# Fitting a minibinder to a plant lipid-transfer protein

The target is a non-specific lipid-transfer protein from the Solanaceae. Its site is a mostly helical surface, with hydrophobic side chains bordered by serines and asparagines.

Target sequence: MAISRKLVKPLSLLLLYMVLLAESPPRAEAAITCSTVVNSLIPCLSYVMNGGKVPPTCCQGIKSLYGAAKTAADRRSVCSCLKTAASSVSGINFKNAAALPGKCGVKNIPFKISPKADCSKVK

Starting binder, 84 residues: SHMKKELKKMVDELQQLAFEVLRHAAQNGGEAKIPEVFAVLTLISEQRKALKDPDVDEEEVKEDLEAIRETLEGLMEEVEAAEQ

Here is the predicted structure of the unmutated complex.
Amino acid sequence: MAISRKLVKPLSLLLLYMVLLAESPPRAEAAITCSTVVNSLIPCLSYVMNGGKVPPTCCQGIKSLYGAAKTAADRRSVCSCLKTAASSVSGINFKNAAALPGKCGVKNIPFKISPKADCSKVK
Amino acid sequence: SHMKKELKKMVDELQQLAFEVLRHAAQNGGEAKIPEVFAVLTLISEQRKALKDPDVDEEEVKEDLEAIRETLEGLMEEVEAAEQ
């Protein structure tokens, strides 16, 4: 005998409700989203892809993310986003990407921008 | 060649358009489109690389760049519709 269709609907609604509760904004350990990373660093893309002048807005974005990444989880989130971008876009000059924090006066970046980065080790 | 200069200019213009689509997607709830914009940036980079080859078929590059423009314009419309 098949299970009653009446019981299947309440279970599905309960699962959806539980998913909605679970997806309420968690007290996220990482406050920095990939949207925030991308939005902050778009001004850097022409330099990391083509070289040339580093726009002042690129340096402002790097400093803003550096200051906003207050926890290890924040820094891992930035690392993961940049790793994904580095894997997805084949035109990135990784020497330019590596030089960028120094050109902007930002020190102690805990990871390199690379498709091979191990973001689990970022502290 | 004159056409090669125009195609390099078109590559630069399309890269800037892709950056603008990416900005809108990141700012305005279009995060699901970010991977597609990254894929388009890769296509643009491949066309820039192809233009370094003196034997490249310039008409084929032009056709590919026109297709890339249409794709970016479509992505921009989708991202702008999500902005509401």

The binder's first helix lies along the target from Ser35 to Asn50, while its second meets target Ala85, Ser88 and the adjoining loop. All structures and binding effects here are computed, and none is measured. Each trial is compared with the parent, the best design so far, and changes always refer to binder residues.

## The faces of the two helices

What does Leu22→Phe + Ala26→Tyr do on the first helix? Leu22 rests against target Val38 and Ile42, and Ala26 against Ser35, Val38 and Asn39. Predicted affinity falls. The variant cannot be placed reliably, but two aromatic rings may be too bulky for this close-fitting surface.

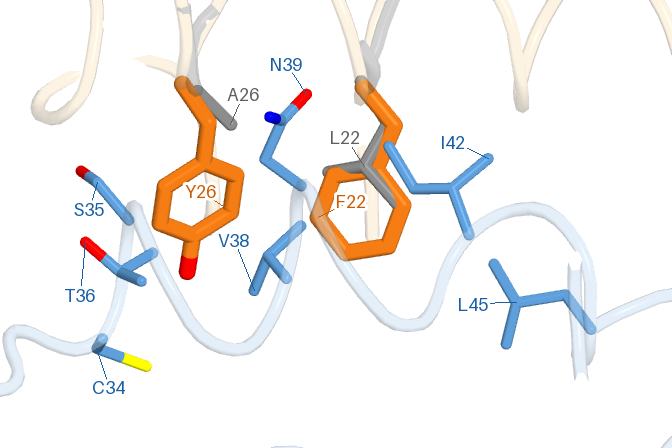
Leu22→Phe + Ala26→Tyr overlaid on the parent's pose, with old side chains gray, new ones orange, and target residues including Ser35, Val38 and Ile42 blue. The close-ups each come from a single predicted structure, whose polar contacts are dashed; the text follows the consensus of the predictions, so the two can differ.

How does Gln16→Lys + Arg23→Gln fare on the same helix? Gln16 grazes target Ser46, and Arg23 lies against Ile42. The pair is computed to be unfavorable. Its contacts are uncertain, though glutamine may cover Ile42 less well than arginine's long chain.

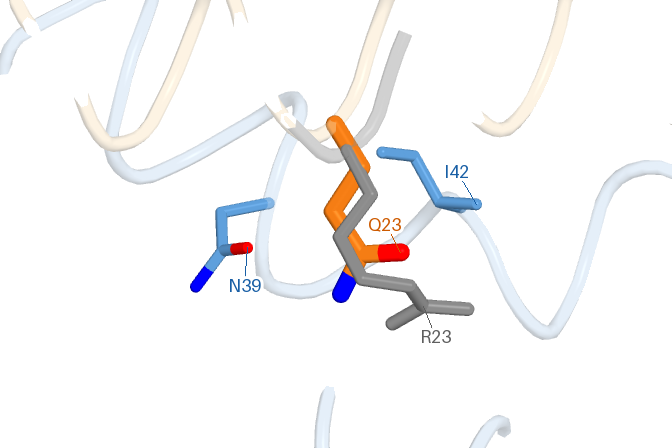
Arg23→Gln beside target Asn39 and Ile42.

What about Phe19→Trp + Phe38→Arg, one on each helix? Phe19 covers target Leu45, Ser46 and Met49, while Phe38 covers Ala85, Ser88 and Val89. The result is a predicted loss, with no dependable pose. A charge on a largely nonpolar patch could be responsible, as could crowding by tryptophan.

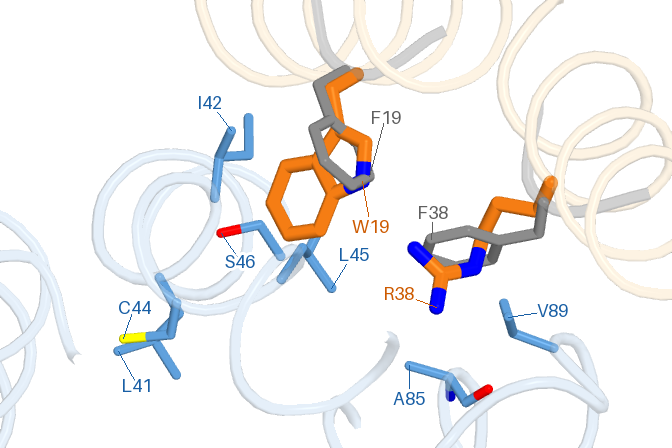
Phe19→Trp + Phe38→Arg on the parent's pose, near target Leu45, Ser46, Ala85 and Val89.

And Ile34→Val + Phe38→Arg, both on the second helix? Ile34 just reaches target Ser35, and Phe38 sits on the patch around Val89. This is predicted to destabilize the complex. The pose is unresolved; suspicion falls on the arginine shared with the previous trial, although it is never tested alone.

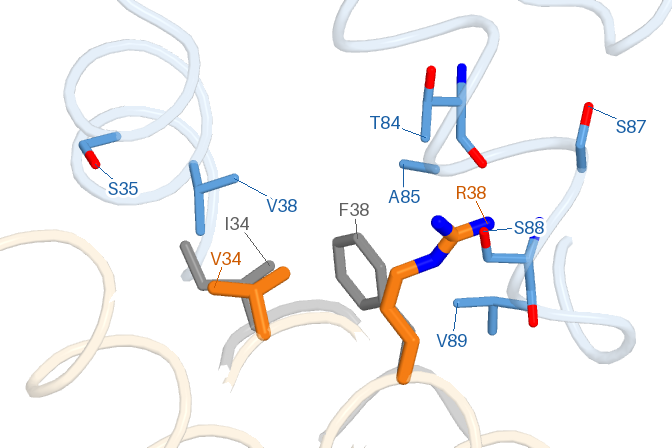
Ile34→Val + Phe38→Arg on the parent's pose, near target Ser35, Ala85, Ser88 and Val89.

## The connecting loop and nearby helical positions

What follows from Gly29→Glu + Thr42→Ser? Gly29, in the binder's loop, has no lasting target contact, while Thr42 on the second helix hydrogen-bonds to the backbone of target Ser88 and Ser90. The predicted gain is large, and both changes enter the parent. Ser42 keeps those bonds and Glu29 finds no steady partner, so the contacts do not explain the gain. Serine may fit more easily without threonine's methyl group, or replacing glycine may steady the loop.

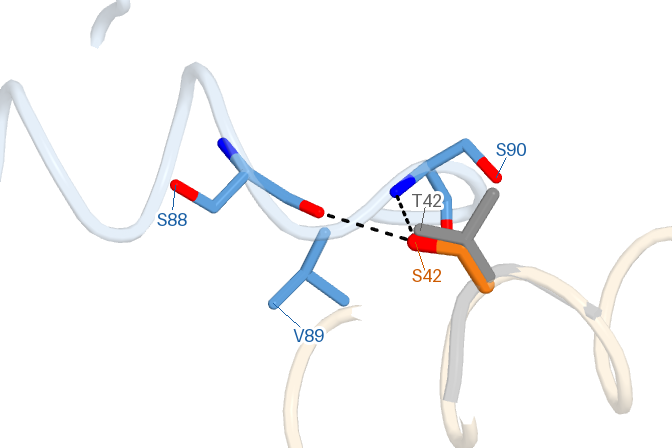
Thr42→Ser beside target Ser88, Val89 and Ser90.

How does this parent respond to Ala26→Arg + Glu31→Asp? Ala26 sits against target Val38 and Asn39, and Glu31 reaches from the loop to touch and hydrogen-bond with Ser35. Predicted affinity falls sharply, and no clear arrangement emerges. Arginine may crowd the interface, while the shorter aspartate may struggle to reach Ser35.

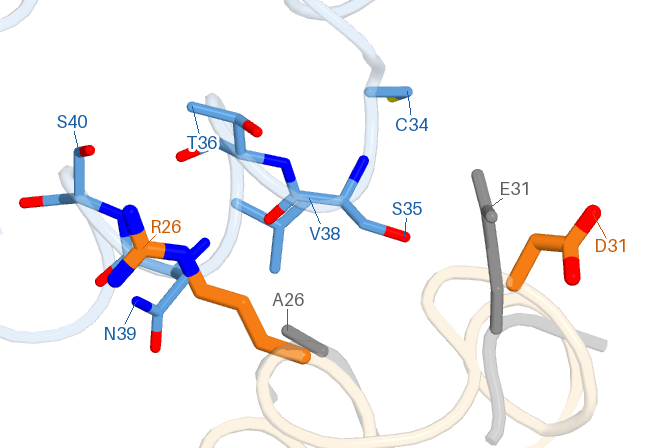
Ala26→Arg + Glu31→Asp on the parent's pose, near target Ser35, Val38 and Asn39.

What happens with Phe19→Tyr + Ala26→Met? On the first helix, Phe19 meets target Leu45, Ser46 and Met49, and Ala26 meets Val38 and Asn39. A large predicted loss follows. With no trustworthy pose, a buried tyrosine hydroxyl and excess bulk at position 26 are both only possible causes.

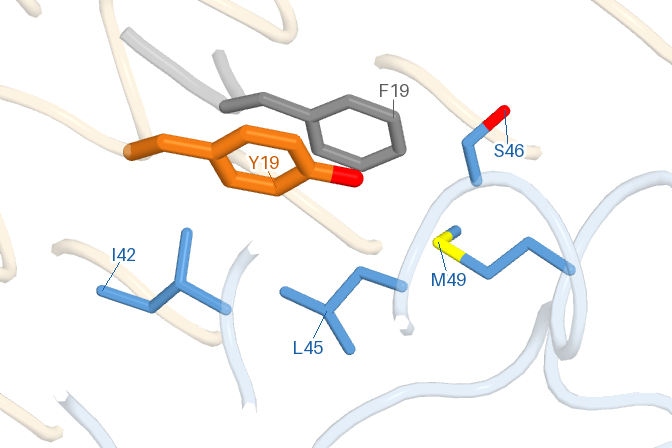
Phe19→Tyr among target Ile42, Leu45, Ser46 and Met49.

## Around target Asn50 and Ser90

Where does Gln15→Leu + Glu46→Tyr lead? Gln15 on the first helix hydrogen-bonds to target Asn50, and Glu46 on the second brushes Ser90. The pair is computed to be strongly unfavorable. Leu15 only skims target Met49 and Asn50, and Tyr46 holds no contact. Leucine's side chain cannot hydrogen-bond, which probably contributes.

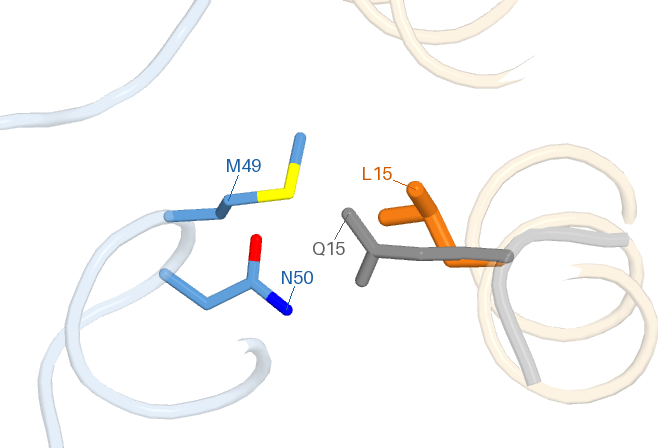
Gln15→Leu beside target Met49 and Asn50.

What comes of Gln15→Ser + Ser42→His? Both old residues form hydrogen bonds, Gln15 to target Asn50 and Ser42 to the backbone of Ser88 and Ser90. Predicted affinity drops steeply, leaving the geometry in doubt. The replacements are still polar, but serine may be too short at 15 and histidine too large at 42.

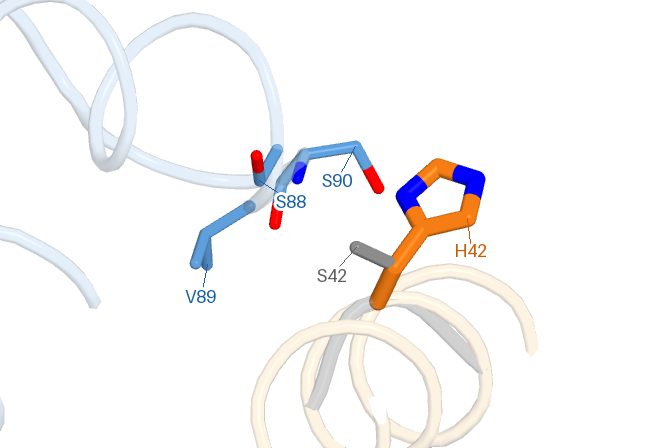
Ser42→His on the parent's pose, near target Ser88, Val89 and Ser90.

## The hydrophobic patch and its rim

How does Ala26→Ser + Leu41→Phe compare? Ala26 contacts target Val38 and Asn39, while Leu41 on the second helix lightly touches Leu45, Met49, Val89 and Ser90. The pair is predicted to destabilize the complex greatly. New contacts cannot be assigned. Serine is more polar and less helix-friendly than alanine, and phenylalanine may not fit leucine's space.

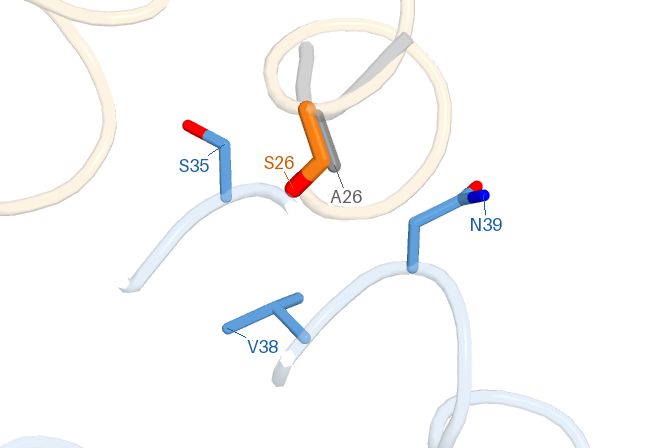
Ala26→Ser beside target Ser35, Val38 and Asn39.

What is the effect of Phe38→Ile + Ser45→Glu on the second helix? Phe38 lies over target Ala85, Ser88 and Val89, and Ser45 has glancing contact with Met49, Ser90 and Gly91. The predicted loss is large, and the placement unreliable. Isoleucine may cover less than the ring does, or glutamate may sit poorly among uncharged neighbors.

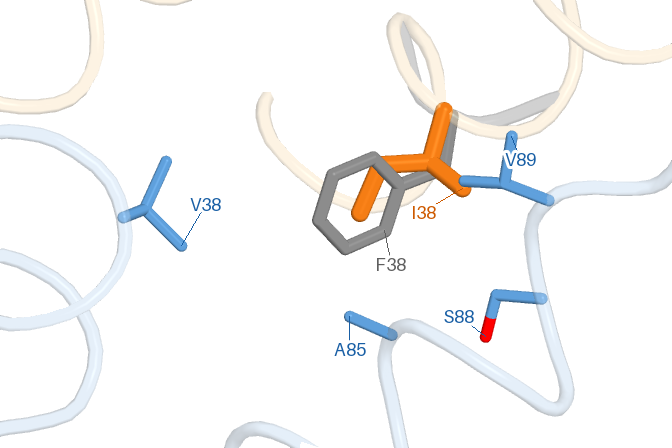
Phe38→Ile on the parent's pose, near target Val38, Ala85, Ser88 and Val89.

And Ser45→Leu + Arg48→Gln, farther along that helix? Both old residues are marginal, Ser45 near target Met49, Ser90 and Gly91, and Arg48 near Asn50. Predicted affinity falls a long way. Yet Leu45 and Gln15 now press against target Met49, Gln48 hydrogen-bonds to Asn50, and Ala26 touches Ser35 and bonds to it through its own backbone. These contacts leave the loss unexplained: a busier interface need not be a better one.

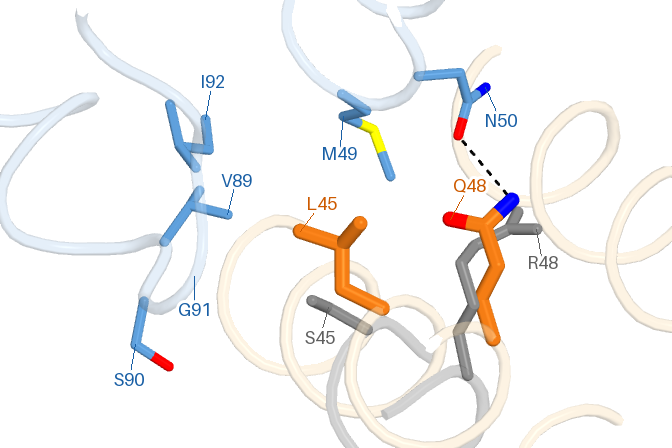
Ser45→Leu + Arg48→Gln near target Met49, Asn50, Ser90 and Gly91.

What does Arg23→Trp + Gln27→Leu bring to the first helix? Arg23 leans on target Ile42, and Gln27 lies against Asn39 and hydrogen-bonds to it. The combination is computed to be highly unfavorable and yields no convincing pose. Leucine cannot keep that bond, and a rigid indole may be a poor substitute for flexible arginine.

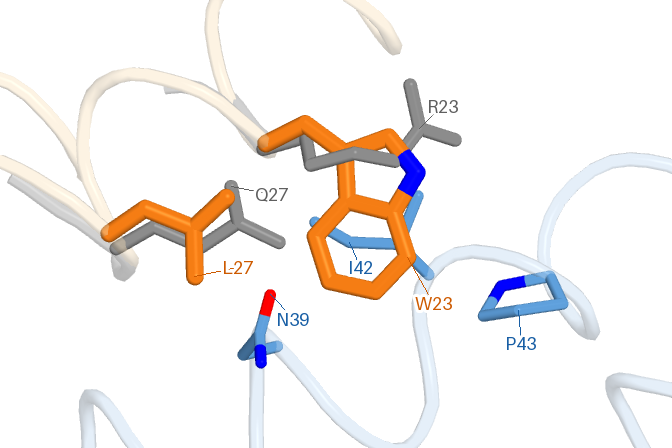
Arg23→Trp + Gln27→Leu on the parent's pose, near target Asn39, Ile42 and Pro43.

How does Glu46→Gln + Arg48→Val turn out? At the rim, Glu46 grazes target Ser90 and Arg48 grazes Asn50. There is a large predicted loss, and the binder shifts. Gln46 has no steady partner, and Val48 just reaches target Ser90. Binder Ala26 and Glu31 gain contacts with target Ser35, and Ile34 with Cys34. However, Gln15 loses its bond to target Asn50, Ser42 its bond to Ser90, and Phe19 its contact with Ser46. The original charged residues may help position the binder indirectly.

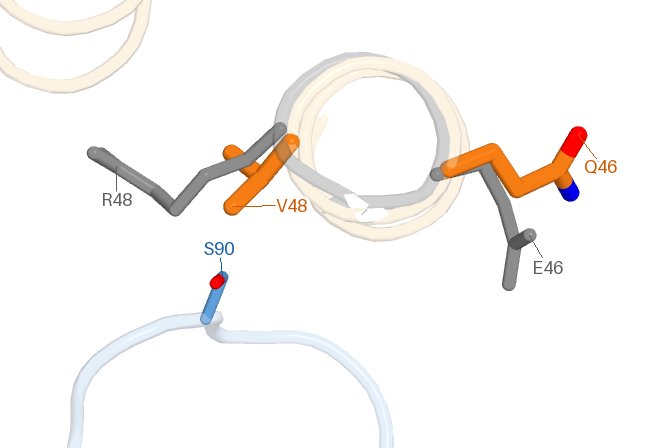
Glu46→Gln + Arg48→Val near target Ser90, with the parent laid onto the new pose.

## Around target Ser35 and Val38

What happens with Gly30→Asp + Phe38→Trp? Gly30 in the loop makes no sustained target contact, while Phe38 covers target Ala85, Ser88 and Val89. Predicted affinity rises, and both changes are carried forward. Trp38 keeps those partners and adds target Val38, while Asp30 brushes Ser35 and Ala26 settles against it. The larger ring plausibly bridges the two parts of the site, though the loop change may share the credit.

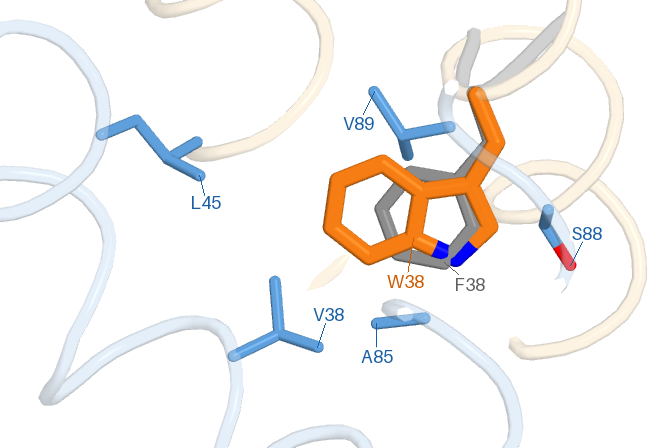
Phe38→Trp among target Val38, Leu45, Ala85, Ser88 and Val89.

What about Leu22→Glu + Arg23→Gln on the first helix? Leu22 contacts target Val38 and Ile42, and Arg23 also meets Ile42. The pair is predicted to destabilize the complex severely. No pose is well supported, but burying a carboxylate against hydrocarbon side chains is a likely cost, perhaps compounded by shortening residue 23.

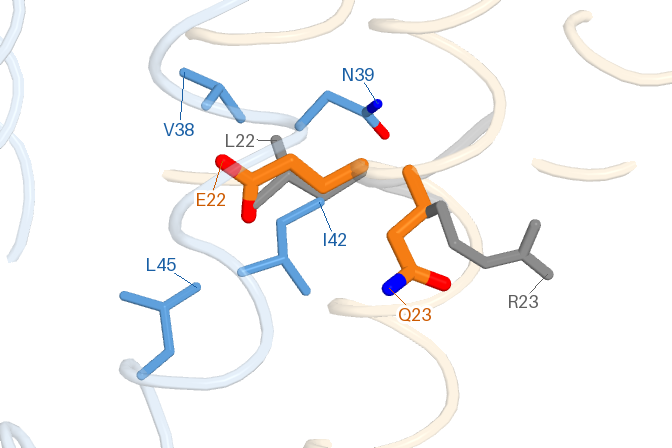
Leu22→Glu + Arg23→Gln on the parent's pose, near target Val38, Asn39, Ile42 and Leu45.

How does Ile34→Met + Trp38→Met fare on the second helix? In this parent both residues rest on target Val38, and Trp38 also covers Ala85, Ser88 and Val89. The outcome is a predicted loss. Met34 contacts target Ser35 and Val38, and Phe19 picks up Met49. Met38 keeps tryptophan's other partners but misses target Val38, and Ala26 leaves Ser35. Losing the broad ring may outweigh the additions, though neither change is isolated.

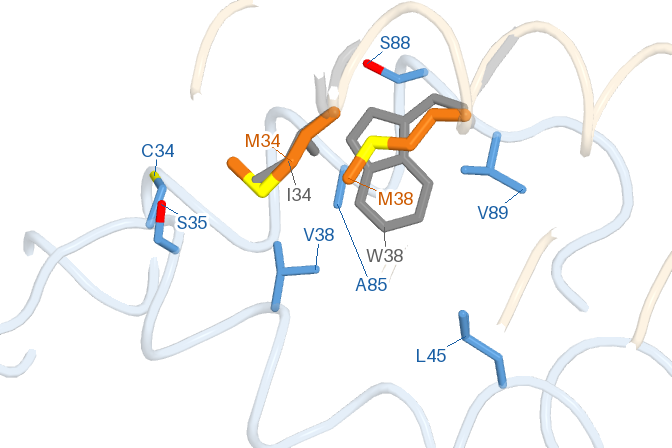
Ile34→Met + Trp38→Met near target Ser35, Val38, Ala85, Ser88 and Val89.

## The whole interface

The best design overall carries Gly29→Glu + Gly30→Asp + Phe38→Trp + Thr42→Ser, a large predicted gain over the start.

Its sequence: SHMKKELKKMVDELQQLAFEVLRHAAQNEDEAKIPEVWAVLSLISEQRKALKDPDVDEEEVKEDLEAIRETLEGLMEEVEAAEQ

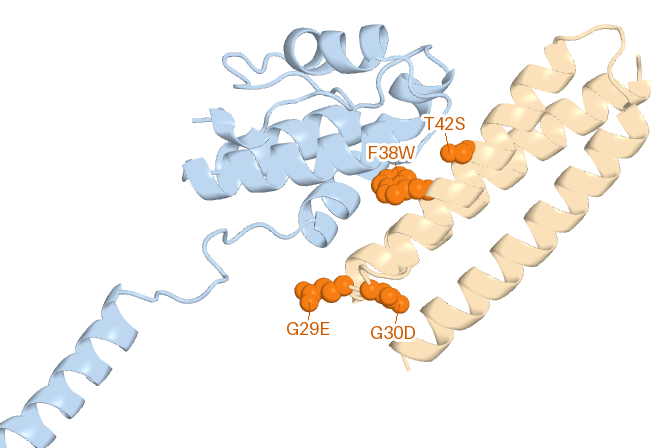
The final complex, with the target pale blue, the binder pale orange, and side chains that differ from the start as orange spheres.

On the first helix, the predictions favor a hydrophobic face: Phe19 against target Leu45 and Ser46, Leu22 against Val38 and Ile42, and the long chain of Arg23 over Ile42. Position 26 appears to suit small, nonpolar alanine, as every pair that replaces it brings a predicted loss. On the second helix, they favor Ile34 against target Val38 and a broad aromatic at 38, with tryptophan spanning target Val38, Ala85, Ser88 and Val89.

Around this core, they favor polar side chains of suitable reach: Gln15 for target Asn50, Glu31 for Ser35, and a small hydroxyl at 42 for the backbone of Ser88 and Ser90. Acidic residues replacing the binder's loop glycines accompany both predicted gains, and Ser45, Glu46 and Arg48 seem worth keeping despite their faint contacts.

The predictions argue against charge at binder positions 22 and 38, bulk at 26 and 42, and shortening or removing the hydrogen-bonding side chains at 15 and 31. Because every trial pairs two changes, each of these single-position preferences remains an inference.